# A nanobody against a helical face of a histidine kinase

The site on this Hahellaceae histidine kinase posed a problem of mixed chemistry. Its helices exposed methionine, valine and leucine among asparagines and charged side chains, so a binder had to cover nonpolar surface without stranding polar groups away from water.

Target sequence: MSSDDSLDKSLVDQCRSDANQLHELRNIVNAISMNTEVAKLKIENSQSSQEVFENLNRILNECKKFSSIVSLLRQQVDISDKTNQNSR

Starting nanobody: QVQLQESGGGLVQAGGSLRLSCAASGTTKGIPYVGWYRQAPGKEREFVATITDKGLTGYADSVKGRFTISRDNAKNTVYLQMNSLKPEDTAVYYCAVLVKDPDDPNSQYMYWGQGTQVTVSS

All structures and effects on binding were computed, not measured. Numbering runs sequentially along each chain, without an antibody scheme. Each mutant was made from the best design so far, called the parent. Edited residues are always the binder's, and their contact partners the target's.

## CDR1 and the nonpolar patch

G35Y replaced a CDR1 glycine that only grazed target Met34. Relative to the parent, it made the predicted interaction stronger, and it was kept. Tyr35 lay against Met34 and Val38, probably filling empty space over them. This outweighed the loss of binder Tyr33's hydrogen bond to Lys42 and binder Leu98's contact with Ala31.

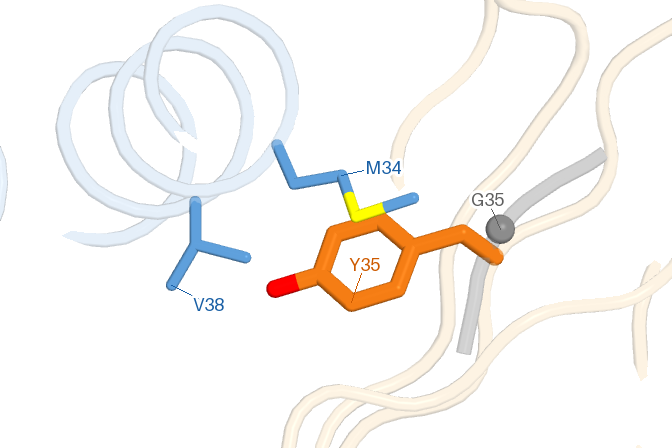
G35Y beside target Met34 and Val38, with the old side chain gray, the new one orange and target residues blue. Here and below, any dashes link polar atoms that lie close in one sampled model; a bond that most other predictions lack is treated as absent in the text.

Y33H, Y35T and T52I came together. Tyr33 had rested on target Val38 and Lys42, Tyr35 had covered Met34 and Val38, and CDR2's Thr52 had brushed Leu41. The set was predicted to destabilize binding. His33 and Ile52 both found nonpolar contacts, but Thr35 reached only Met34, and binder Tyr37 lost its hydrogen bond to Ser33. Removing the ring at 35 was a plausible cause, though not isolated.

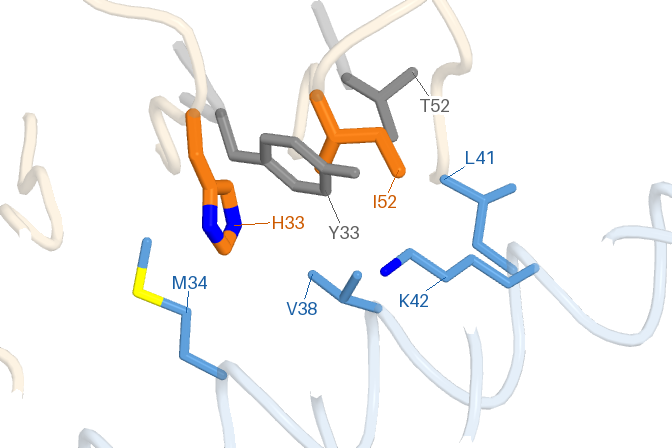
T52I and Y33H with target Met34, Val38, Leu41 and Lys42.

Y33D alone removed the tyrosine lying on target Val38 and Lys42. This mutant was predicted to stick better than the parent, and replaced it. Asp33 hardly met Val38, but binder Thr52 now settled against that valine and Leu98 regained target Ala31. The shorter side chain may have let its neighbors seat more closely.

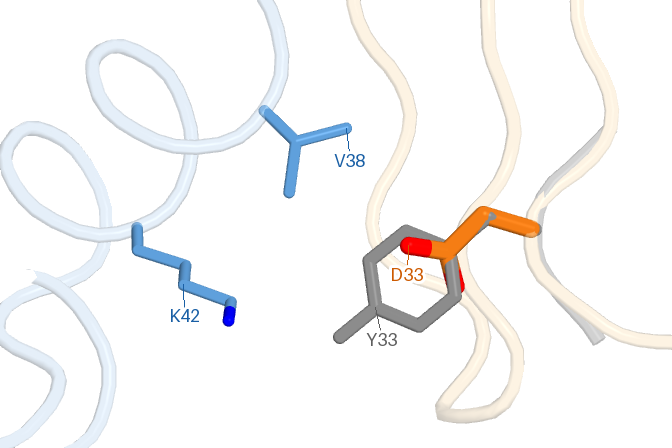
Y33D with target Val38 and Lys42.

## The loops and the polar border

In CDR3, A96Y, Q108M and M110T were combined. Ala96 had skimmed target Met34, Gln108 had hydrogen-bonded to Asn35 and leaned on Arg58, and Met110 had spanned Asn27, Asn30, Ala31 and Met34. With these edits, the modelled binder held far less tightly. Tyr96 bonded to Asn30, but Met108 lost the Asn35 bond and Thr110 scarcely reached the target. Crowding at 96 and the lost contacts could each have contributed.

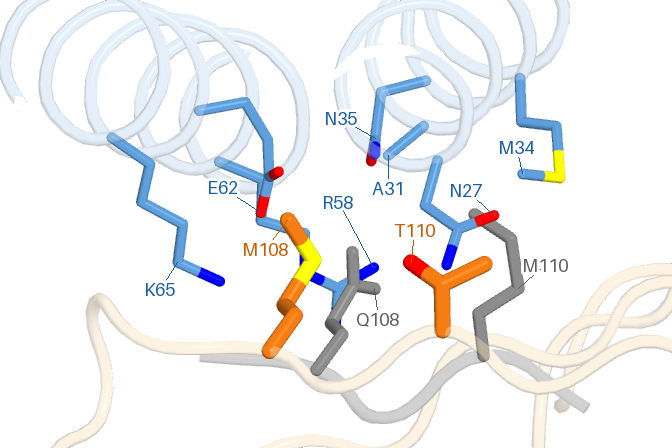
M110T and Q108M with target Asn27, Ala31, Met34, Asn35 and Arg58.

The next mutant carried Y35G, K100R and N106L. Tyr35 had covered target Met34 and Val38, while in CDR3 Lys100 had sat near the similarly charged Arg58 and Asn106 against Asn61. Predicted binding went down. Arg100 retained the charge conflict, Leu106 added contact with Asn57, and binder Tyr37, Met110 and Trp112 all came off Met34. Undoing G35Y likely contributed by uncovering that methionine.

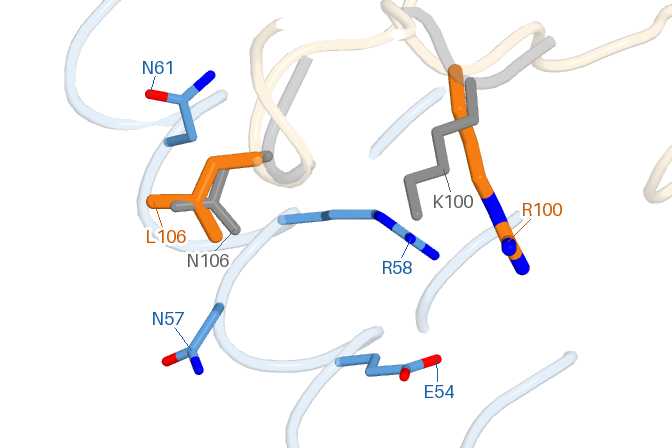
N106L and K100R with target Glu54, Asn57, Arg58 and Asn61.

K100L removed the positive charge beside target Arg58. Relative to the parent, the computed interaction was neither stronger nor weaker, so the lysine stayed. Leu100 rested against the arginine, and the absence of a gain suggested that the repulsion had cost little.

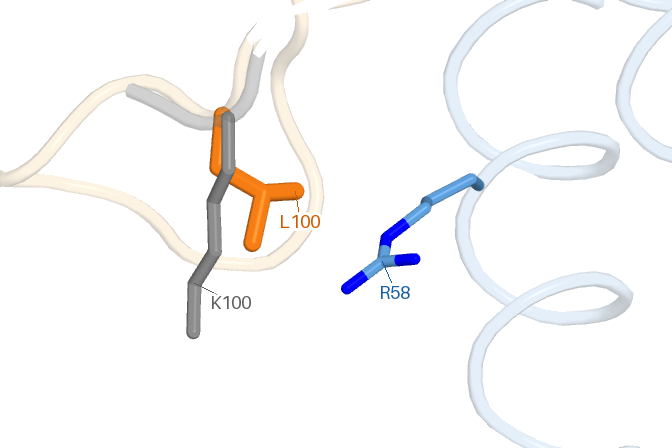
K100L beside target Arg58.

K29L changed a CDR1 lysine with no lasting target contact. The edit was predicted to be neutral and was not kept. Leucine found no steady partner either, consistent with a position outside the interface.

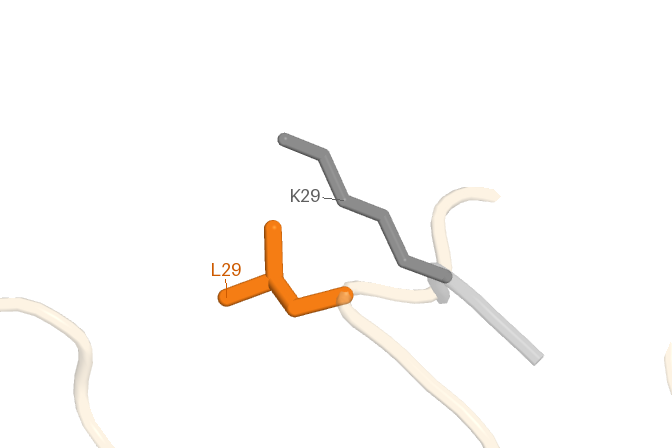
K29L, with the old binder laid onto the new pose and no target residue near enough to draw.

D33V, L98T and M110Q followed. Asp33 had grazed target Val38, CDR3's Leu98 had covered Ala31 and Met34, and Met110 had stretched from Asn27 to Met34. The binder bearing them was expected to stick better, and became the parent. Val33 stayed marginal, Thr98 kept Met34, and Gln110 hydrogen-bonded to the backbone of Asn27. An amide may have suited this asparagine-rich edge, but no edit could be credited separately.

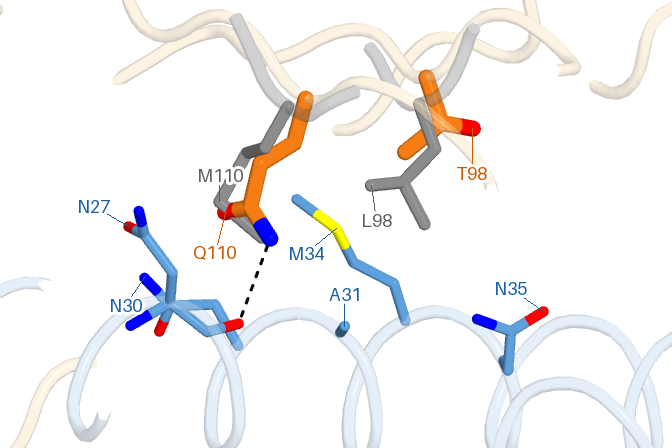
M110Q and L98T with target Asn27, Asn30, Ala31, Met34 and Asn35.

Q108Y replaced the glutamine that bonded to target Asn35 and lay along Arg58. With it, the binder was predicted to bind less tightly. Tyr108 bonded to Arg58 instead, while binder Pro105 lost its backbone bond to that arginine and packing on target Met34 and Asn61 thinned. The ring probably disturbed the seating of CDR3.

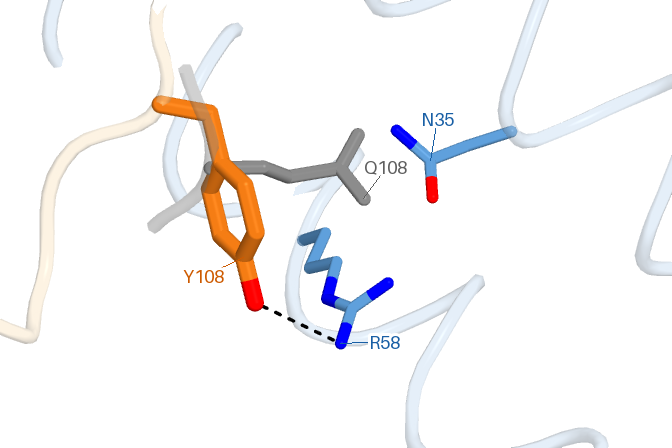
Q108Y with target Asn35 and Arg58.

Y35G was next joined with N106D and S107D. Tyr35 had covered target Met34 and Val38, Asn106 had held Asn61, and Ser107 had skirted Arg58 and Asn61. Computed binding fell sharply. Asp107 formed a salt bridge with Lys65 but sat near the negative Glu62, Gly35 offered Met34 little, and binder Pro105 and Gln110 lost their hydrogen bonds. The new ion pair apparently could not offset these costs.

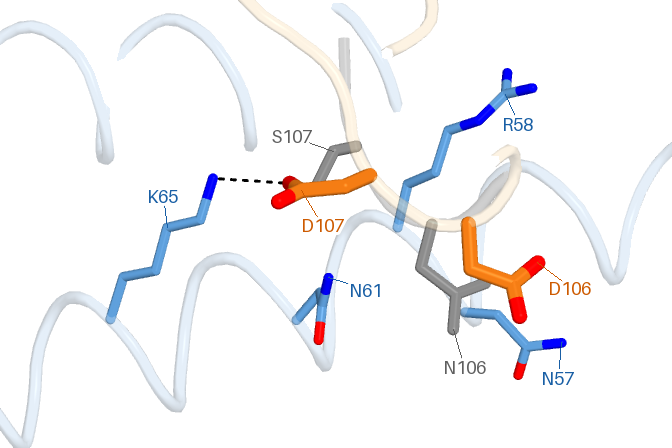
N106D and S107D with target Asn57, Arg58, Asn61 and Lys65.

## The CDR2 rim and the central face

L56H altered a CDR2 leucine resting on target Leu41, Asn45 and Gln47. It left the predicted interaction about as strong as the parent's and was not adopted. His56 still met Leu41 and Asn45 and hydrogen-bonded to Gln47, perhaps an even trade at a rim where water competes.

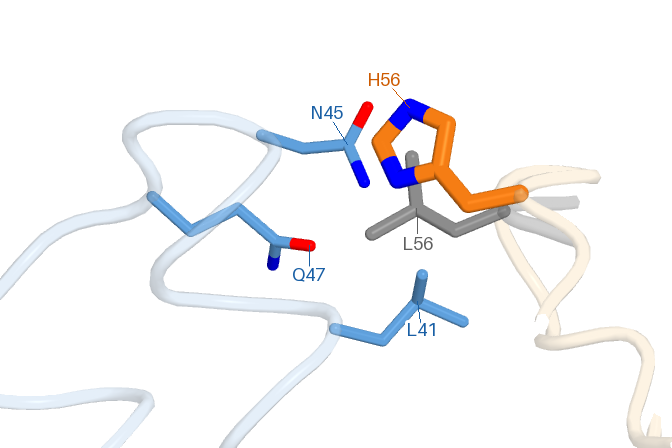
L56H with target Leu41, Asn45 and Gln47.

A96F enlarged the alanine that skimmed target Met34. The prediction was strongly destabilizing for binding. Phe96 pressed on Met34, while framework Trp112 left that methionine and gained contact with target Asn27. As may have happened with tyrosine here, the ring seemed to displace existing packing.

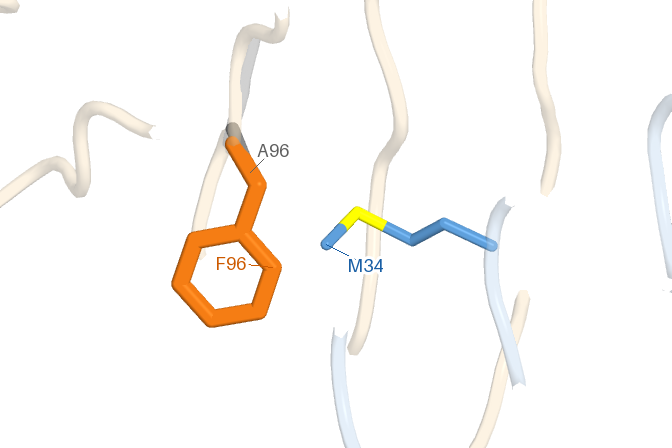
A96F beside target Met34.

K100W exchanged the lysine near target Arg58 for tryptophan. This mutant was predicted to stick far worse than the parent. It could not be placed reliably on the target, so no contacts explained the result, although excess bulk was a possibility.

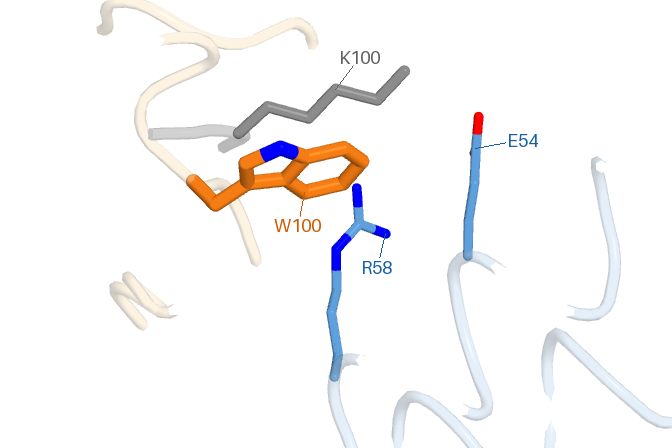
K100W laid onto the parent's pose, with target Glu54 and Arg58.

V33M, L56H and Q110H changed the valine brushing target Val38, the leucine on Leu41, Asn45 and Gln47, and the glutamine bonded to Asn27. With them, the modelled binder held much less tightly. Met33 reached Val38, and His110 touched Ala31 without the Asn27 bond. Since L56H alone had been neutral, suspicion fell on that lost bond or on added bulk at 33.

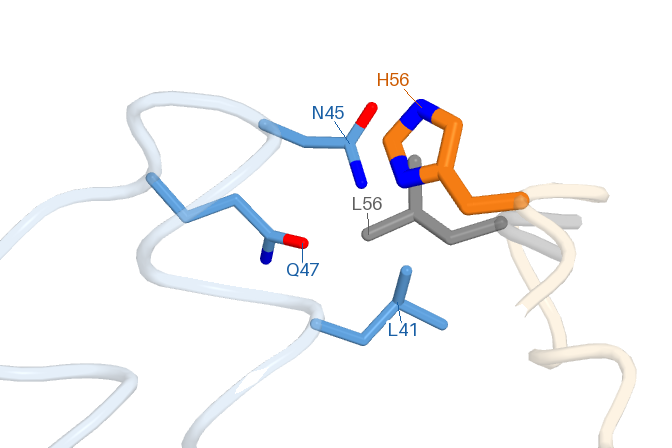
L56H in the combined mutant, with target Leu41, Asn45 and Gln47.

G58M, K100E and Q110Y replaced a CDR2 glycine just reaching target Leu41, the lysine near Arg58 and the glutamine on Asn27. Predicted binding dropped steeply. Yet Met58 lay on Lys40 and Leu41, Glu100 formed a salt bridge with Arg58, and Tyr110 bonded to Asn35. Losing the Asn27 bond, along with packing by binder Leu56, Thr98 and Asn106, may have mattered more.

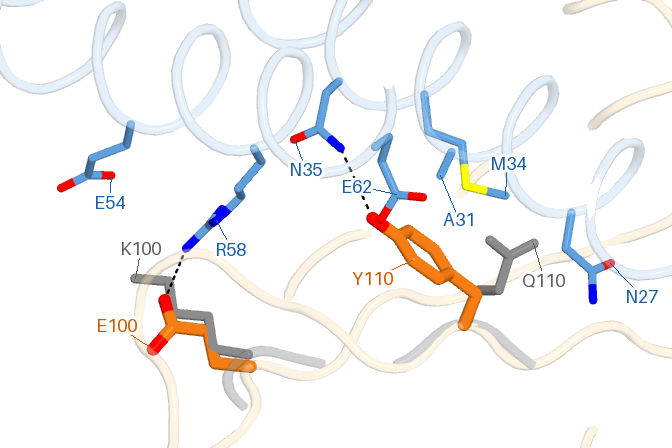
Q110Y and K100E with target Asn27, Ala31, Met34, Asn35 and Arg58.

Y35R put arginine in place of the tyrosine covering target Met34 and Val38. Relative to the parent, the computed interaction was far weaker. No dependable pose emerged, but a charge would plausibly be costly to bury on that nonpolar patch.

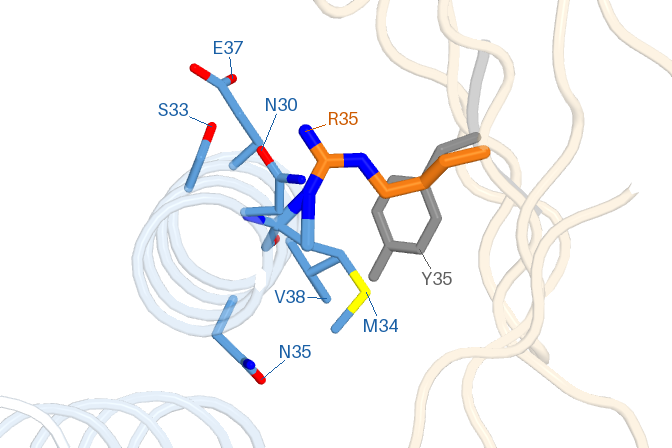
Y35R with target Asn30, Ser33, Met34, Asn35, Glu37 and Val38.

## The flanks at target Asn61 and Leu41

N106D changed the asparagine that lay against target Asn61 and shared a backbone hydrogen bond with it. The edit was neutral for predicted binding and was set aside. Asp106 kept both interactions, which evidently did not need its side-chain amide. This pointed to Y35G or S107D in the earlier combined loss.

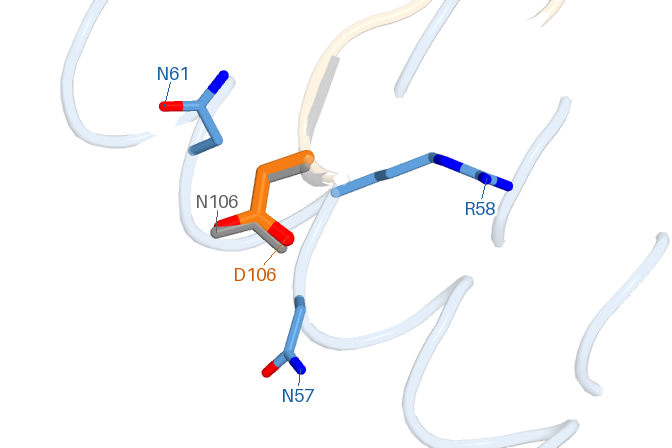
N106D with target Asn57, Arg58 and Asn61.

T57F replaced a CDR2 threonine in glancing contact with target Leu41. The mutant was expected to stick about as well as the parent, which was retained. Phe57 hardly reached Leu41 either, so its ring probably buried little surface.

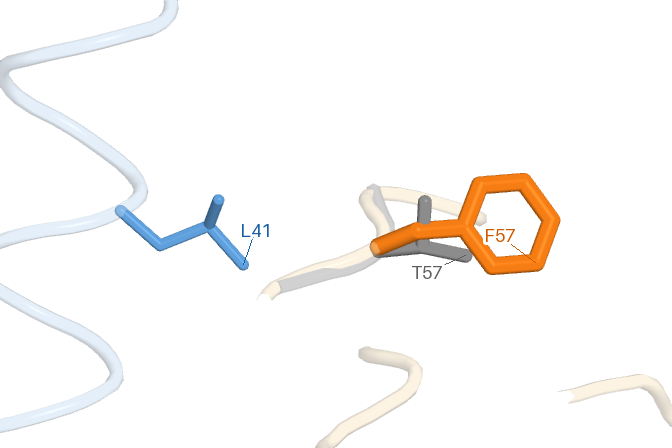
T57F beside target Leu41.

## The interface as a whole

The best design carried Y33V (by way of aspartate), G35Y, L98T and M110Q. It was predicted to bind far better than the start, with a confidently modelled interface.

Final sequence: QVQLQESGGGLVQAGGSLRLSCAASGTTKGIPVVYWYRQAPGKEREFVATITDKGLTGYADSVKGRFTISRDNAKNTVYLQMNSLKPEDTAVYYCAVTVKDPDDPNSQYQYWGQGTQVTVSS

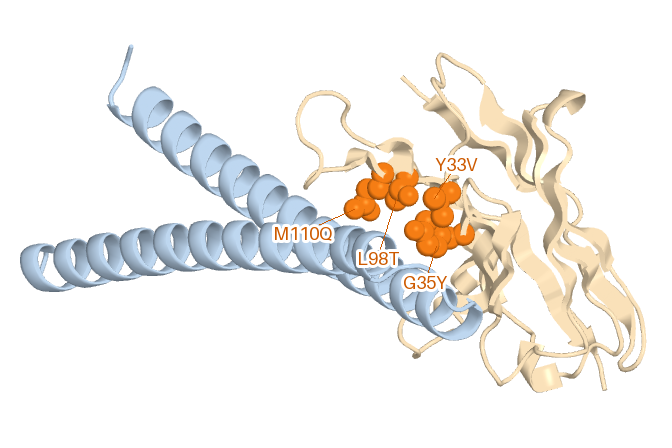
The final complex, with the target pale blue, the binder pale orange and side chains changed from the start as orange spheres.

The predictions favored a tyrosine at binder position 35 over target Met34 and Val38, with binder Tyr37, Thr98 and Trp112 also surrounding the methionine. Around this center, they favored glutamines at 108 and 110, bonded to target Asn35 and the Asn27 backbone, although position 110 was never edited alone. Binder Phe47 on Glu37, Lys54 paired with Glu51, Leu56 on Leu41, and CDR3 backbone bonds to Arg58 and Asn61 completed the interface.

Small side chains were preferred at binder positions 33 and 96, while 29, 56, 57 and 106 tolerated the single edits tried. The predictions disfavored removing Tyr35 or putting aromatic rings at 96, 100 or 108, and new salt bridges did not rescue mutants that gave up established packing and hydrogen bonds.